# Changes at the interface of a minibinder designed against YbaK

The target was the Cys-tRNA(Pro)/Cys-tRNA(Cys) deacylase YbaK from Vibrionaceae: MTSIDTPILSILRDAGIAHRLLPHESEATTILDAATQRGVKPDQLVKSMLLRDMGGQMALACVPGTASVDPKKVRDLLGCRRMTMVDSKHVQSITGYSPGMVTPISVFGMLPIFFDPSLGEFEYINISSGSPMAGVELRFQDLVDFCGPTIADIRRDDETAT

The starting design was a 73-residue minibinder: MNEDFEKLIRNFEKFLKAVEEGASQKIKLFYYVKTMYLIKKLMNRKDVSKEEREIVKFIKDVMEDLREIILQQ

The two are predicted to dock like this:
């Protein structure tokens, strides 16, 4: 059960970032399912959404697993007119990963990365391993230090977080 | 010579090879990210020689020029 090796895991090892592989019993297809299989809270999972404007400028927006990204807030931070979610079929061609497998590590240096500050409510958070059969747990601060994100309010206001 | 500088050269060469050979997007981004992270580390260090820093800046410029080509897949 230790045969999972992916580019994301290789990058973490090379950067000297402490992490823990959290295997799944089956392929996880939803945030809730993944959190349940890993034994963690859904908001400890980093949900990463790829956005594009009409001019082709891209950004990665990251929120806790139960939150939704508000593209208008990201648009305002970048100073562009319109941003939309990249279609799932294009996410893989751009990143090499399916939409649920994209992480801020896998696109580092290619495009601006935004983190909602509520991700910092947990000392440990989860990202995709690049395999549907496991997640990866690491310290939130180590992920911030690697990725150099802009930390700003990017989540939809209609969420029930208090 | 700085160990991270040697890793930068190696990963930059692997990235260029992946692009030249038409490797998968996942493989190209793997070496892209490793190269960009090593650039980040080396740009923040004081133990890098003047000559090494100039090469890091050159590599950074090349990587930034190639970024748009990679994103247009």
């Amino acid at each position: 059960m230790t045969s999972i090796d992916t580019p994301i895991l290789s990058i973490l090892r090379d950067a000297g970032i402490a992490h823990r592989l959290l295997p799944h019993e089956s392929e996880a297809t939803t945030i809730l399912d993944a959190a349940t299989q890993r034994g963690v809270k859904p908001d400890q999972l980093v949900k990463s959404m790829l956005l594009r404007d009409m001019g082709g400028q891209m950004a990665l927006a990251c929120v806790p697993g139960t939150a939704s990204v508000d593209p208008k807030k990201v648009r305002d931070l970048l100073g562009c007119r319109r941003m939309t979610m990249v279609d799932s079929k294009h996410v893989q061609s751009i990143t090499g990963y399916s939409p649920g497998m994209v992480t801020p590590i896998s696109v580092f240096g290619m495009l601006p990365i935004f983190f909602d500050p509520s991700l910092g409510e947990f000392e440990y958070i989860n990202i995709s391993s690049g395999s549907p059969m496991a997640g990866v747990e690491l310290r939130f601060q180590d992920l911030v230090d690697f990725c150099g994100p802009t930390i700003a309010d990017i989540r939809r206001d209609d969420e029930t977080a208090t | 010579m700085n160990e991270d500088f040697e890793k930068l050269i190696r990963n930059f060469e692997k990235f260029l090879k992946a692009v030249e050979e038409g490797a998968s997007q996942k493989i190209k981004l793997f070496y892209y990210v490793k190269t960009m992270y090593l650039i980040k580390k080396l740009m923040n260090r004081k133990d890098v020689s003047k000559e090494e820093r100039e090469i890091v800046k050159f590599i950074k410029d090349v990587m930034e020029d190639l970024r748009e080509i990679i994103l247009q897949q």

The site combined nonpolar side chains with accessible backbone. It took in a target helix bearing Pro7, Ser10, Ile11, Asp14 and Ala15, the stretches from Ser93 to Tyr97 and Ile105 to Leu111, Met58, and the region around Phe146. The binder's second helix lay across this surface, while its third met target Met58 and Met110.

All complexes were modelled, and the binding outcomes drawn from them are predictions rather than measurements. Each mutant was made from, and compared with, the best design so far, called the reference. Changed residues always belong to the binder.

## 1. Phe30 to Trp, Tyr32 to Glu, Lys34 to Arg and Ile70 to Leu

Predicted affinity decreased sharply. In the starting design, Phe30 covered target Pro7, Ser10 and Ile11, Lys34 formed a salt bridge with Asp14, and Tyr32 and Ile70 met Met110. The mutant could not be placed reliably. Added bulk at position 30 or a charge replacing the ring at 32 may have contributed.

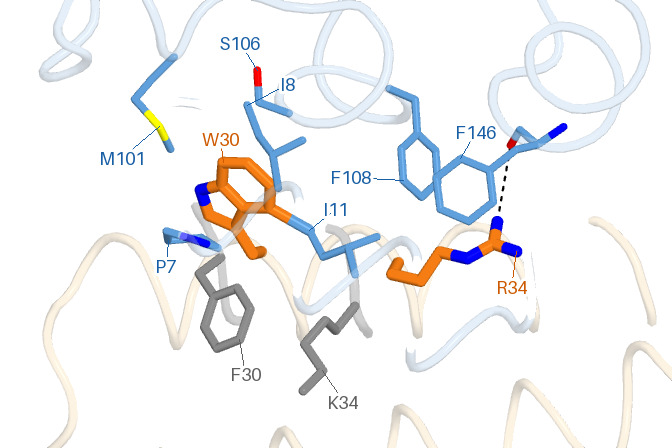
Phe30 to Trp and Lys34 to Arg near target Pro7, Ile11 and Phe108, with old side chains in gray, new ones in orange and target residues in blue. Each close-up shows one of several predicted models, with close polar atoms joined by dashes; the discussion ignores those that don't recur across predictions.

## 2. Lys26 to Met, Phe30 to Trp, Lys34 to Phe and Ile70 to Arg

These changes were predicted to be strongly deleterious, and gave no dependable complex. Lys26 had lain along target Pro7, Gly96 and Tyr97. Phenylalanine at 34 could not reproduce the salt bridge to target Asp14, and arginine at 70 put a charge where isoleucine had met Met110.

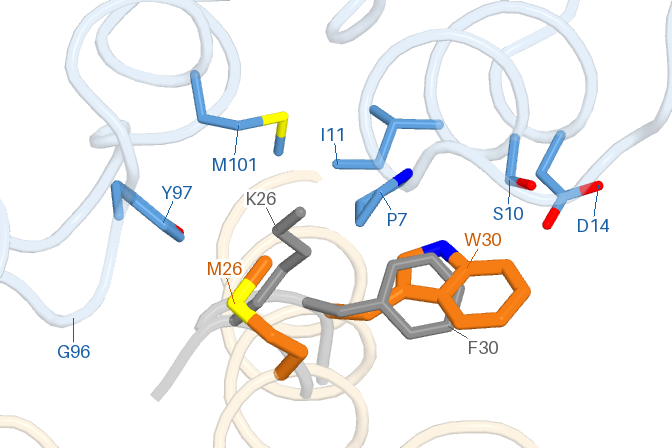
Phe30 to Trp and Lys26 to Met beside target Pro7, Ile11, Gly96 and Tyr97.

## 3. Gln25 to Phe, Leu29 to Val, Phe30 to Trp and Tyr32 to His

The mutant was far inferior by the score, with an uncertain binding mode. Gln25 had hydrogen-bonded to the backbone of target Ile94, which a phenyl ring cannot do, and Leu29 had touched Thr95 and Met110. Trp30 recurred from the earlier mutants, although never as the only change.

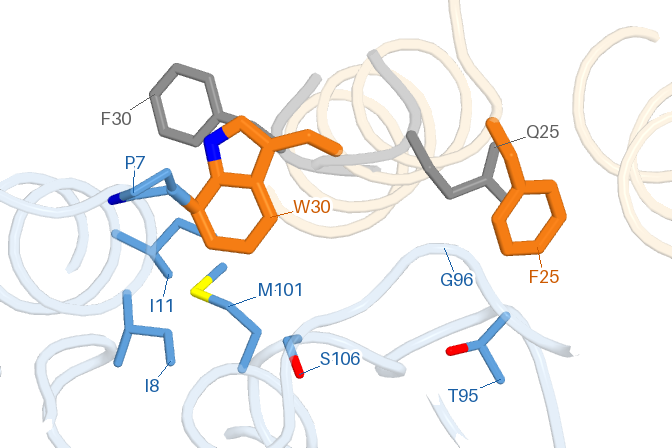
Phe30 to Trp and Gln25 to Phe near target Pro7, Ile11, Thr95 and Gly96.

## 4. Tyr32 to Arg and Lys40 to His

A large decrease in predicted affinity followed, and the complex was unresolved. Both original residues had hydrogen-bonded to target backbone, Tyr32 at Gly109 and Lys40 at Asp145 and Phe146. Histidine may have been too short to replace lysine, while arginine brought charge beside target Met110.

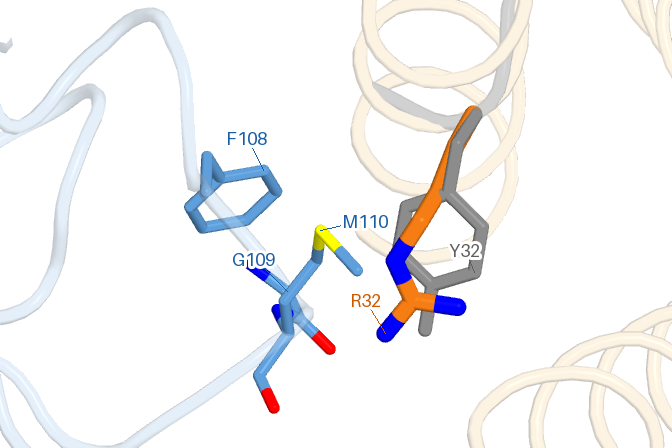
Tyr32 to Arg, overlaid on the reference pose, with target Phe108, Gly109 and Met110.

## 5. Tyr37 to Arg and Leu71 to Phe

The pair was predicted to be highly deleterious. Tyr37 had rested against target Ala15, Phe108 and Phe146, and Leu71 against Met58 and Met110. No trustworthy arrangement emerged, but a charged group would plausibly be ill suited to the nonpolar patch around position 37.

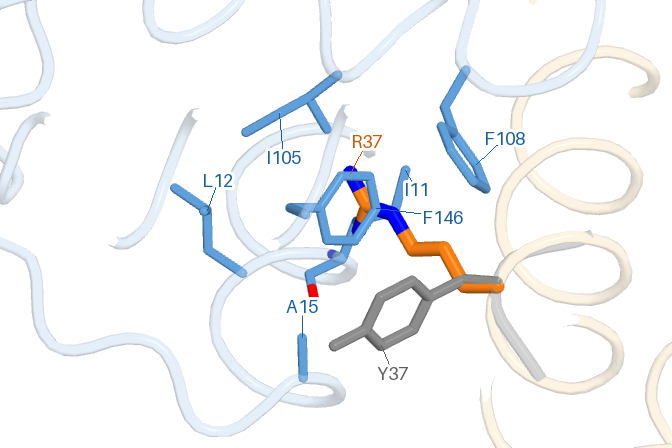
Tyr37 to Arg, overlaid on the reference pose, with target Ala15, Phe108 and Phe146.

## 6. Lys26 to Leu, Tyr32 to Ile, Val33 to Ser and Tyr37 to Met

Predicted affinity decreased greatly, and the binder's position became uncertain. Val33 had sat centrally, among target Ile11, Ser106, Val107, Phe108 and Phe146. A small polar serine would probably fill this space poorly, though the simultaneous loss of both tyrosine rings prevented attribution.

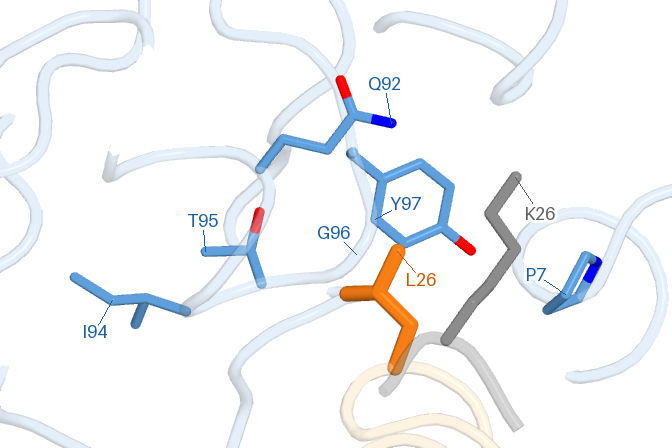
Lys26 to Leu, overlaid on the reference pose, with target Pro7, Gly96 and Tyr97.

## 7. Met36 to Leu and Gln73 to Met

This mutant was much inferior by the score. Met36 had spanned target Phe108 and Gly109, whereas leucine reached only Phe108, and binder Tyr32 also lost its hydrogen bond and packing with Gly109. Position 73 merely grazed target Ser93 in either form. The contacts therefore suggested that branched leucine followed the target loop less well than flexible methionine.

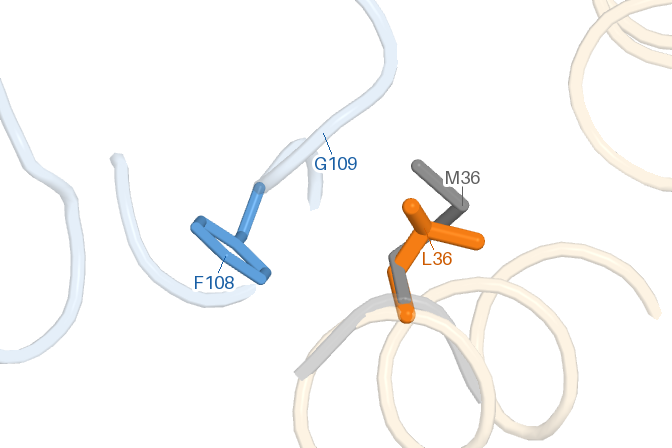
Met36 to Leu beside target Phe108 and Gly109.

## 8. Val33 to Met and Lys40 to Phe

The combination was predicted to be severely deleterious and could not be modelled with assurance. Methionine may have been too long for the space that Val33 occupied between target Ile11 and Phe108. Phenylalanine lacked the amino group through which Lys40 had engaged the backbone of target Asp145 and Phe146.

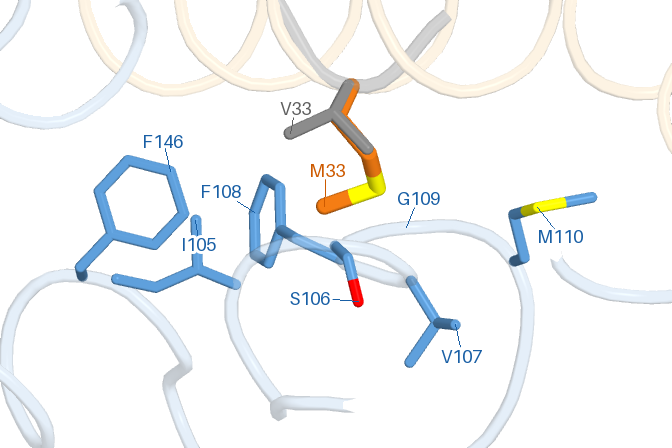
Val33 to Met, overlaid on the reference pose, with target Ser106, Val107, Phe108 and Phe146.

## 9. Lys34 to Met, Tyr37 to Gln, Arg67 to Lys and Ile70 to Val

Predicted affinity decreased steeply, with no reliable placement. The changes removed the charge paired with target Asp14 and set a polar amide at the position facing Phe108 and Phe146. They also shortened side chains beside target Met110, whose backbone Arg67 had hydrogen-bonded.

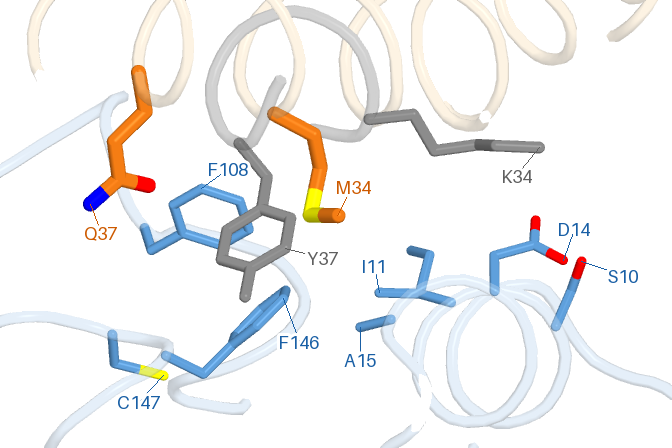
Lys34 to Met and Tyr37 to Gln near target Asp14, Ala15, Phe108 and Phe146.

## 10. Phe30 to Ser and Lys40 to Ile

By the score, the mutant was far inferior, and its orientation was ill defined. Serine offered little surface to cover target Pro7 and Ile11. Isoleucine could not donate the side-chain hydrogen bonds that Lys40 had made to target Asp145 and Phe146. Either loss could have mattered.

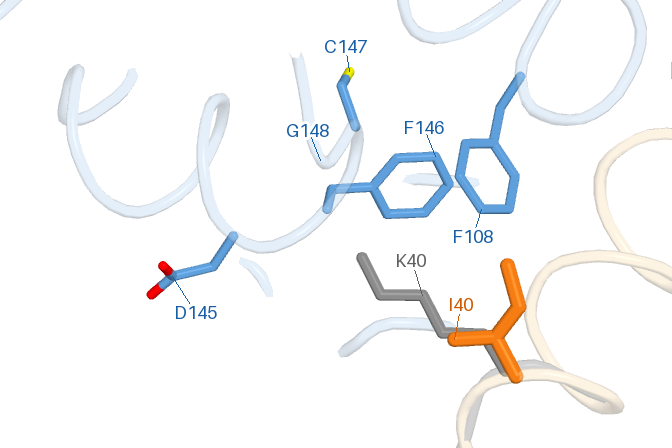
Lys40 to Ile, overlaid on the reference pose, with target Phe108, Asp145 and Phe146.

## 11. Lys26 to Arg, Phe30 to Thr, Tyr32 to Leu and Lys34 to Gly

The set was predicted to be strongly deleterious. Arg26 added a hydrogen bond to the backbone of target Gly96, but Thr30 no longer reached Ser10, Leu32 only skimmed the Gly109 loop, and Gly34 gave up Ile11 and the Asp14 salt bridge. Binder Gln25 and Arg67 found new backbone partners, while Ile70 left target Met110. The new hydrogen bonds apparently did not offset the losses.

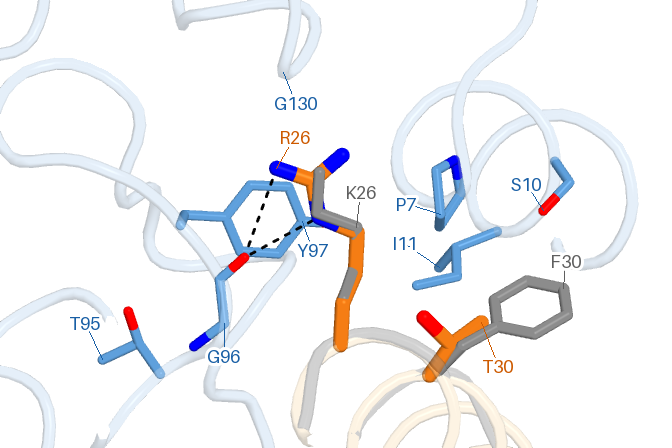
Lys26 to Arg and Phe30 to Thr near target Pro7, Ile11, Gly96 and Tyr97.

## 12. Gln25 to Leu and Lys34 to Phe

Predicted affinity decreased markedly. Leu25 touched only target Gly96, losing the hydrogen bond to the Ile94 backbone. Phe34 lay against target Asp14 and Ala15 without a salt bridge. Binder Lys26 also lost contact with target Gly96, and Leu71 with Met58. Nonpolar contact seemed a poor substitute for these polar interactions.

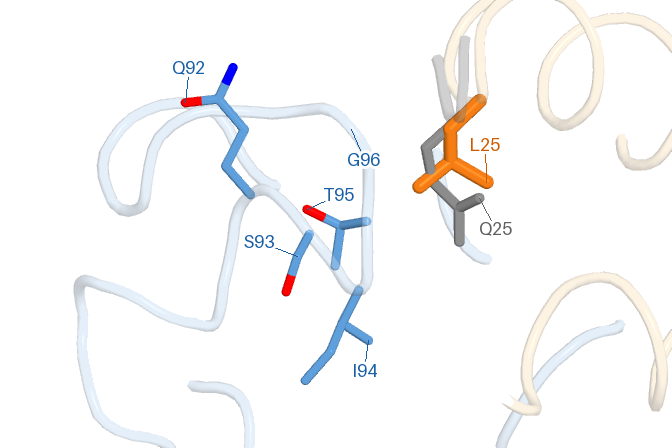
Gln25 to Leu beside target Ile94, Thr95 and Gly96.

## 13. Lys26 to Asn, Val33 to Tyr, Arg67 to Glu and Leu71 to Phe

The result was greatly inferior by the score, and no credible complex was obtained. Tyrosine was probably too large for the enclosed position of Val33. Glutamate, moreover, could not replace Arg67 as a hydrogen-bond donor to the backbone of target Met110.

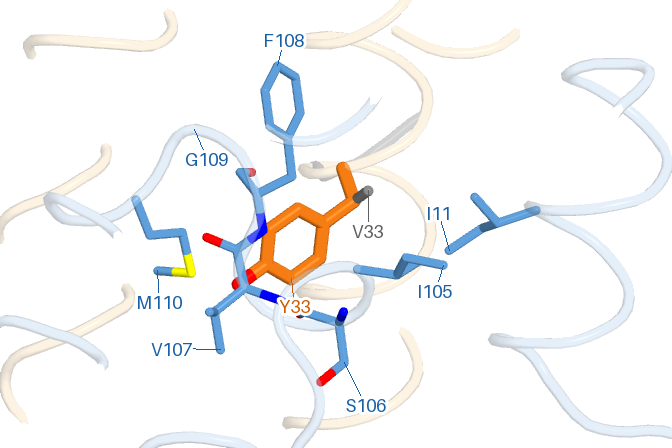
Val33 to Tyr, overlaid on the reference pose, with target Ile11, Val107 and Phe108.

## 14. Leu29 to Val and Tyr32 to Phe

Predicted affinity increased, and this mutant became the reference. Val29 retained contact with target Thr95 and Met110. Phe32 stayed against Gly109 and Met110 without the tyrosine hydrogen bond, suggesting that the ring mattered more than its hydroxyl. Elsewhere, binder Gln25 lost target Thr95, Val33 lost Phe146, and Arg67 lost its bond to the Met110 backbone. The contacts thus did not explain the gain.

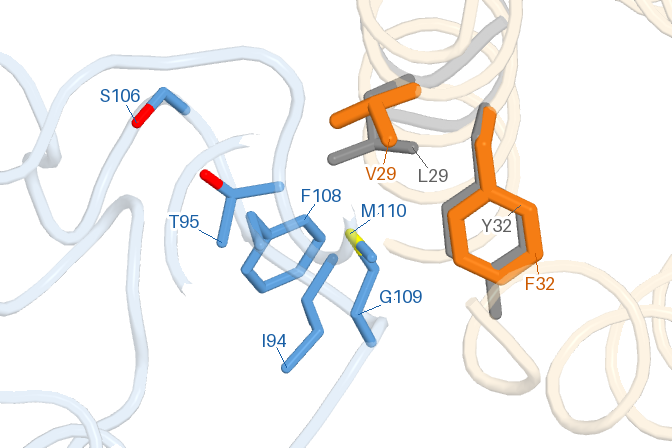
Leu29 to Val and Tyr32 to Phe near target Thr95, Gly109 and Met110.

## 15. Phe32 to Tyr and Tyr37 to Val

Together these were predicted to be neutral, and the reference was retained. Tyr32 restored the hydrogen bond to target Gly109, while Val37 kept Ala15, Phe108 and Phe146 and also touched Asp14. Binder Lys7 gained a salt bridge to target Asp14 and Lys34 a hydrogen bond to Ser10, but Lys26 lost Pro7 and Tyr97, and Lys40 its bond to Asp145. A compact nonpolar residue appeared tolerable at 37 in this setting.

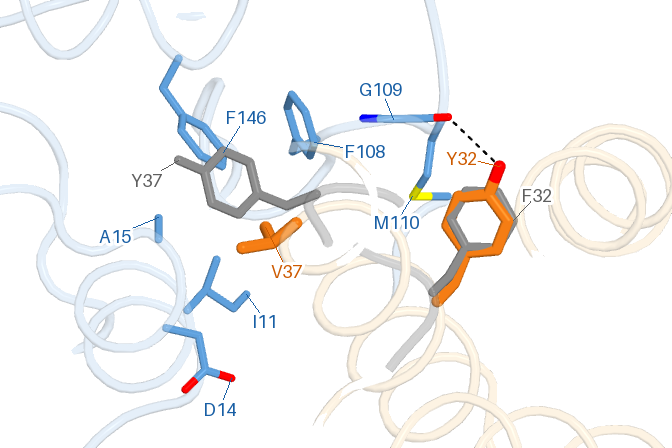
Tyr37 to Val and Phe32 to Tyr near target Ala15, Phe108, Gly109 and Phe146.

## 16. Asn11 to Phe, Phe30 to Glu, Leu38 to Phe and Val56 to Ser

These changes were predicted to be beneficial and were all carried into a new reference. Glu30 preserved contact with target Pro7 and Ile11 and hydrogen-bonded to Ser10, as binder Lys34 now did too. Two previously uninvolved positions joined the interface: Phe11, in the first helix, met target Asp14, and Phe38 met Asp14 and Ala15. Position 56 remained outside it. Binder Val33 regained target Phe146, while Val29 lost Thr95. Broader coverage of the target helix may explain the gain, although no change was isolated.

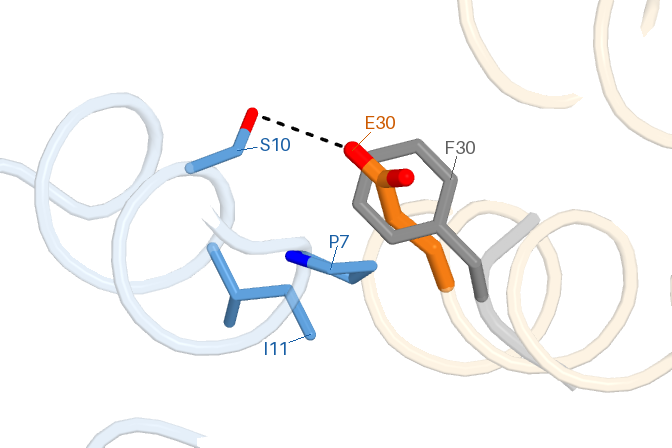
Phe30 to Glu beside target Pro7, Ser10 and Ile11.

## 17. Tyr37 to Gln and Arg67 to Trp

Predicted affinity decreased substantially, leaving the binding mode in doubt. Glutamine again placed a polar group at the position facing target Phe108 and Phe146. In the reference, Arg67 lay against target Met110 and hydrogen-bonded to the Gly109 backbone, an arrangement that rigid tryptophan was unlikely to reproduce.

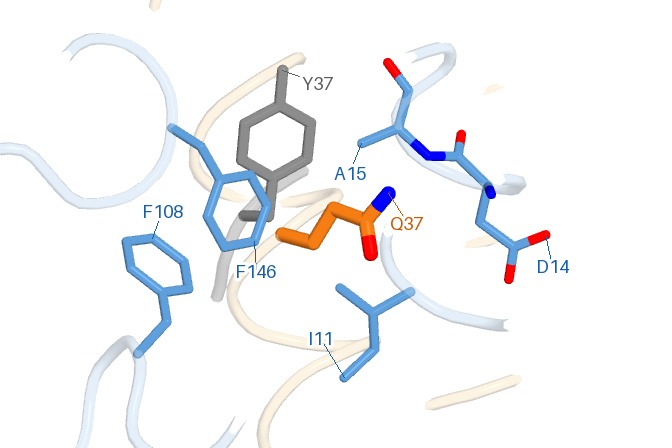
Tyr37 to Gln near target Ala15, Phe108 and Phe146.

## 18. Phe11 to Val, Lys26 to Arg, Phe32 to Met and Leu71 to Phe

The mutant proved far inferior by the score. Phe71 extended beyond target Met58 and Met110 to Ile94, Thr95, Val107 and Leu111, and Arg26 bonded to the Gly130 backbone. However, Val11 lost target Asp14, Met32 lost Gly109, Val29 lost Met110 and Val33 lost Phe146. The added contacts may have come at the expense of the second helix's fit.

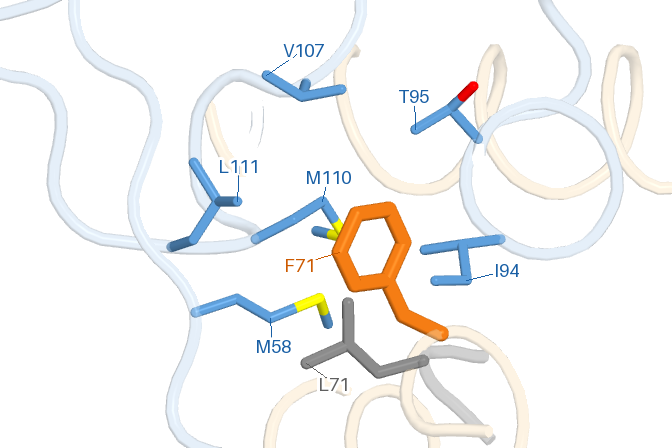
Leu71 to Phe among target Met58, Ile94, Thr95, Val107, Met110 and Leu111.

## 19. Phe11 to Tyr, Glu30 to Gln, Lys40 to Arg and Ile70 to Val

Though chemically conservative, these changes were predicted to be strongly deleterious. Tyr11 added a hydrogen bond to target Asp14, Arg40 kept the backbone bonds of lysine and also lay against Phe146, and Val70 met Met110, which Ile70 had only brushed. Gln30, however, lost target Ile11 and the Ser10 hydrogen bond. Binder Val33 lost target Phe146, and Lys34 its packing against Asp14. A looser fit along the target helix was a possible cause.

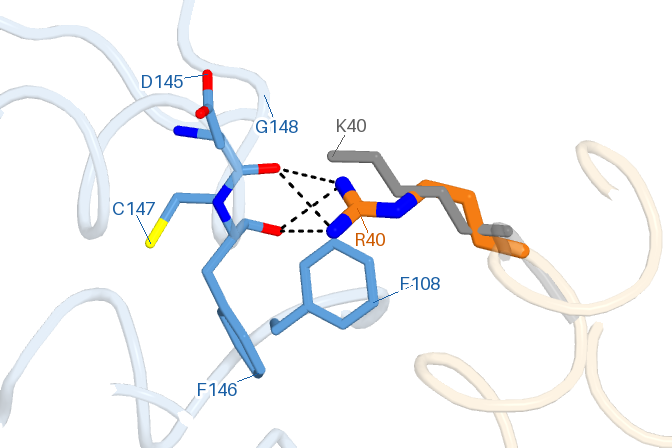
Lys40 to Arg beside target Phe108, Asp145 and Phe146.

## The final design and what the site favors

The best design overall was mutant 16: MNEDFEKLIRFFEKFLKAVEEGASQKIKVEYFVKTMYFIKKLMNRKDVSKEEREISKFIKDVMEDLREIILQQ

It combined Leu29 to Val and Tyr32 to Phe with Asn11 to Phe, Phe30 to Glu, Leu38 to Phe and Val56 to Ser. It was superior to the start by the score, and its interface was modelled with confidence.

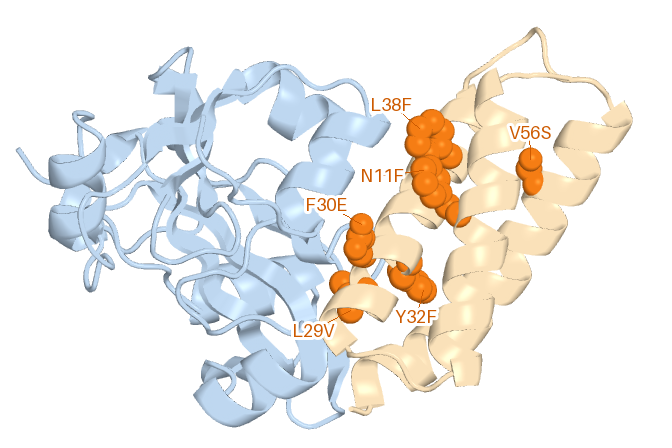
The whole final complex, with the target in pale blue, the binder in pale orange and side chains that differ from the start as orange spheres.

Because every mutant carried several changes, preferences at single positions remain inferences. The predictions favored a nonpolar centre on the binder's second helix: compact Val33 between target Ile11 and Phe108, Val29 against Met110, phenylalanine or tyrosine at 32 and flexible Met36 along the Gly109 loop, and tyrosine or valine at 37 facing Phe108 and Phe146. Leu71 completed this surface at target Met58 and Met110.

Around that centre they favored polar side chains, with binder Gln25, Lys40 and Arg67 bonding to the target backbone at Ile94, Asp145 and Phe146, and Gly109 respectively, and Lys26 lying along Pro7 and Tyr97. The target helix was best served by Glu30 at Ser10 and Lys34 at Asp14, flanked by binder Phe11 and Phe38.

The predictions argued against combinations that resized Val33, removed the six-membered ring at 32, branched position 36, put polar or charged residues at 37, introduced Trp30 or Phe71, or replaced the residues that bonded to target backbone and Asp14. Extra contacts were not sufficient for higher predicted affinity when established ones were lost.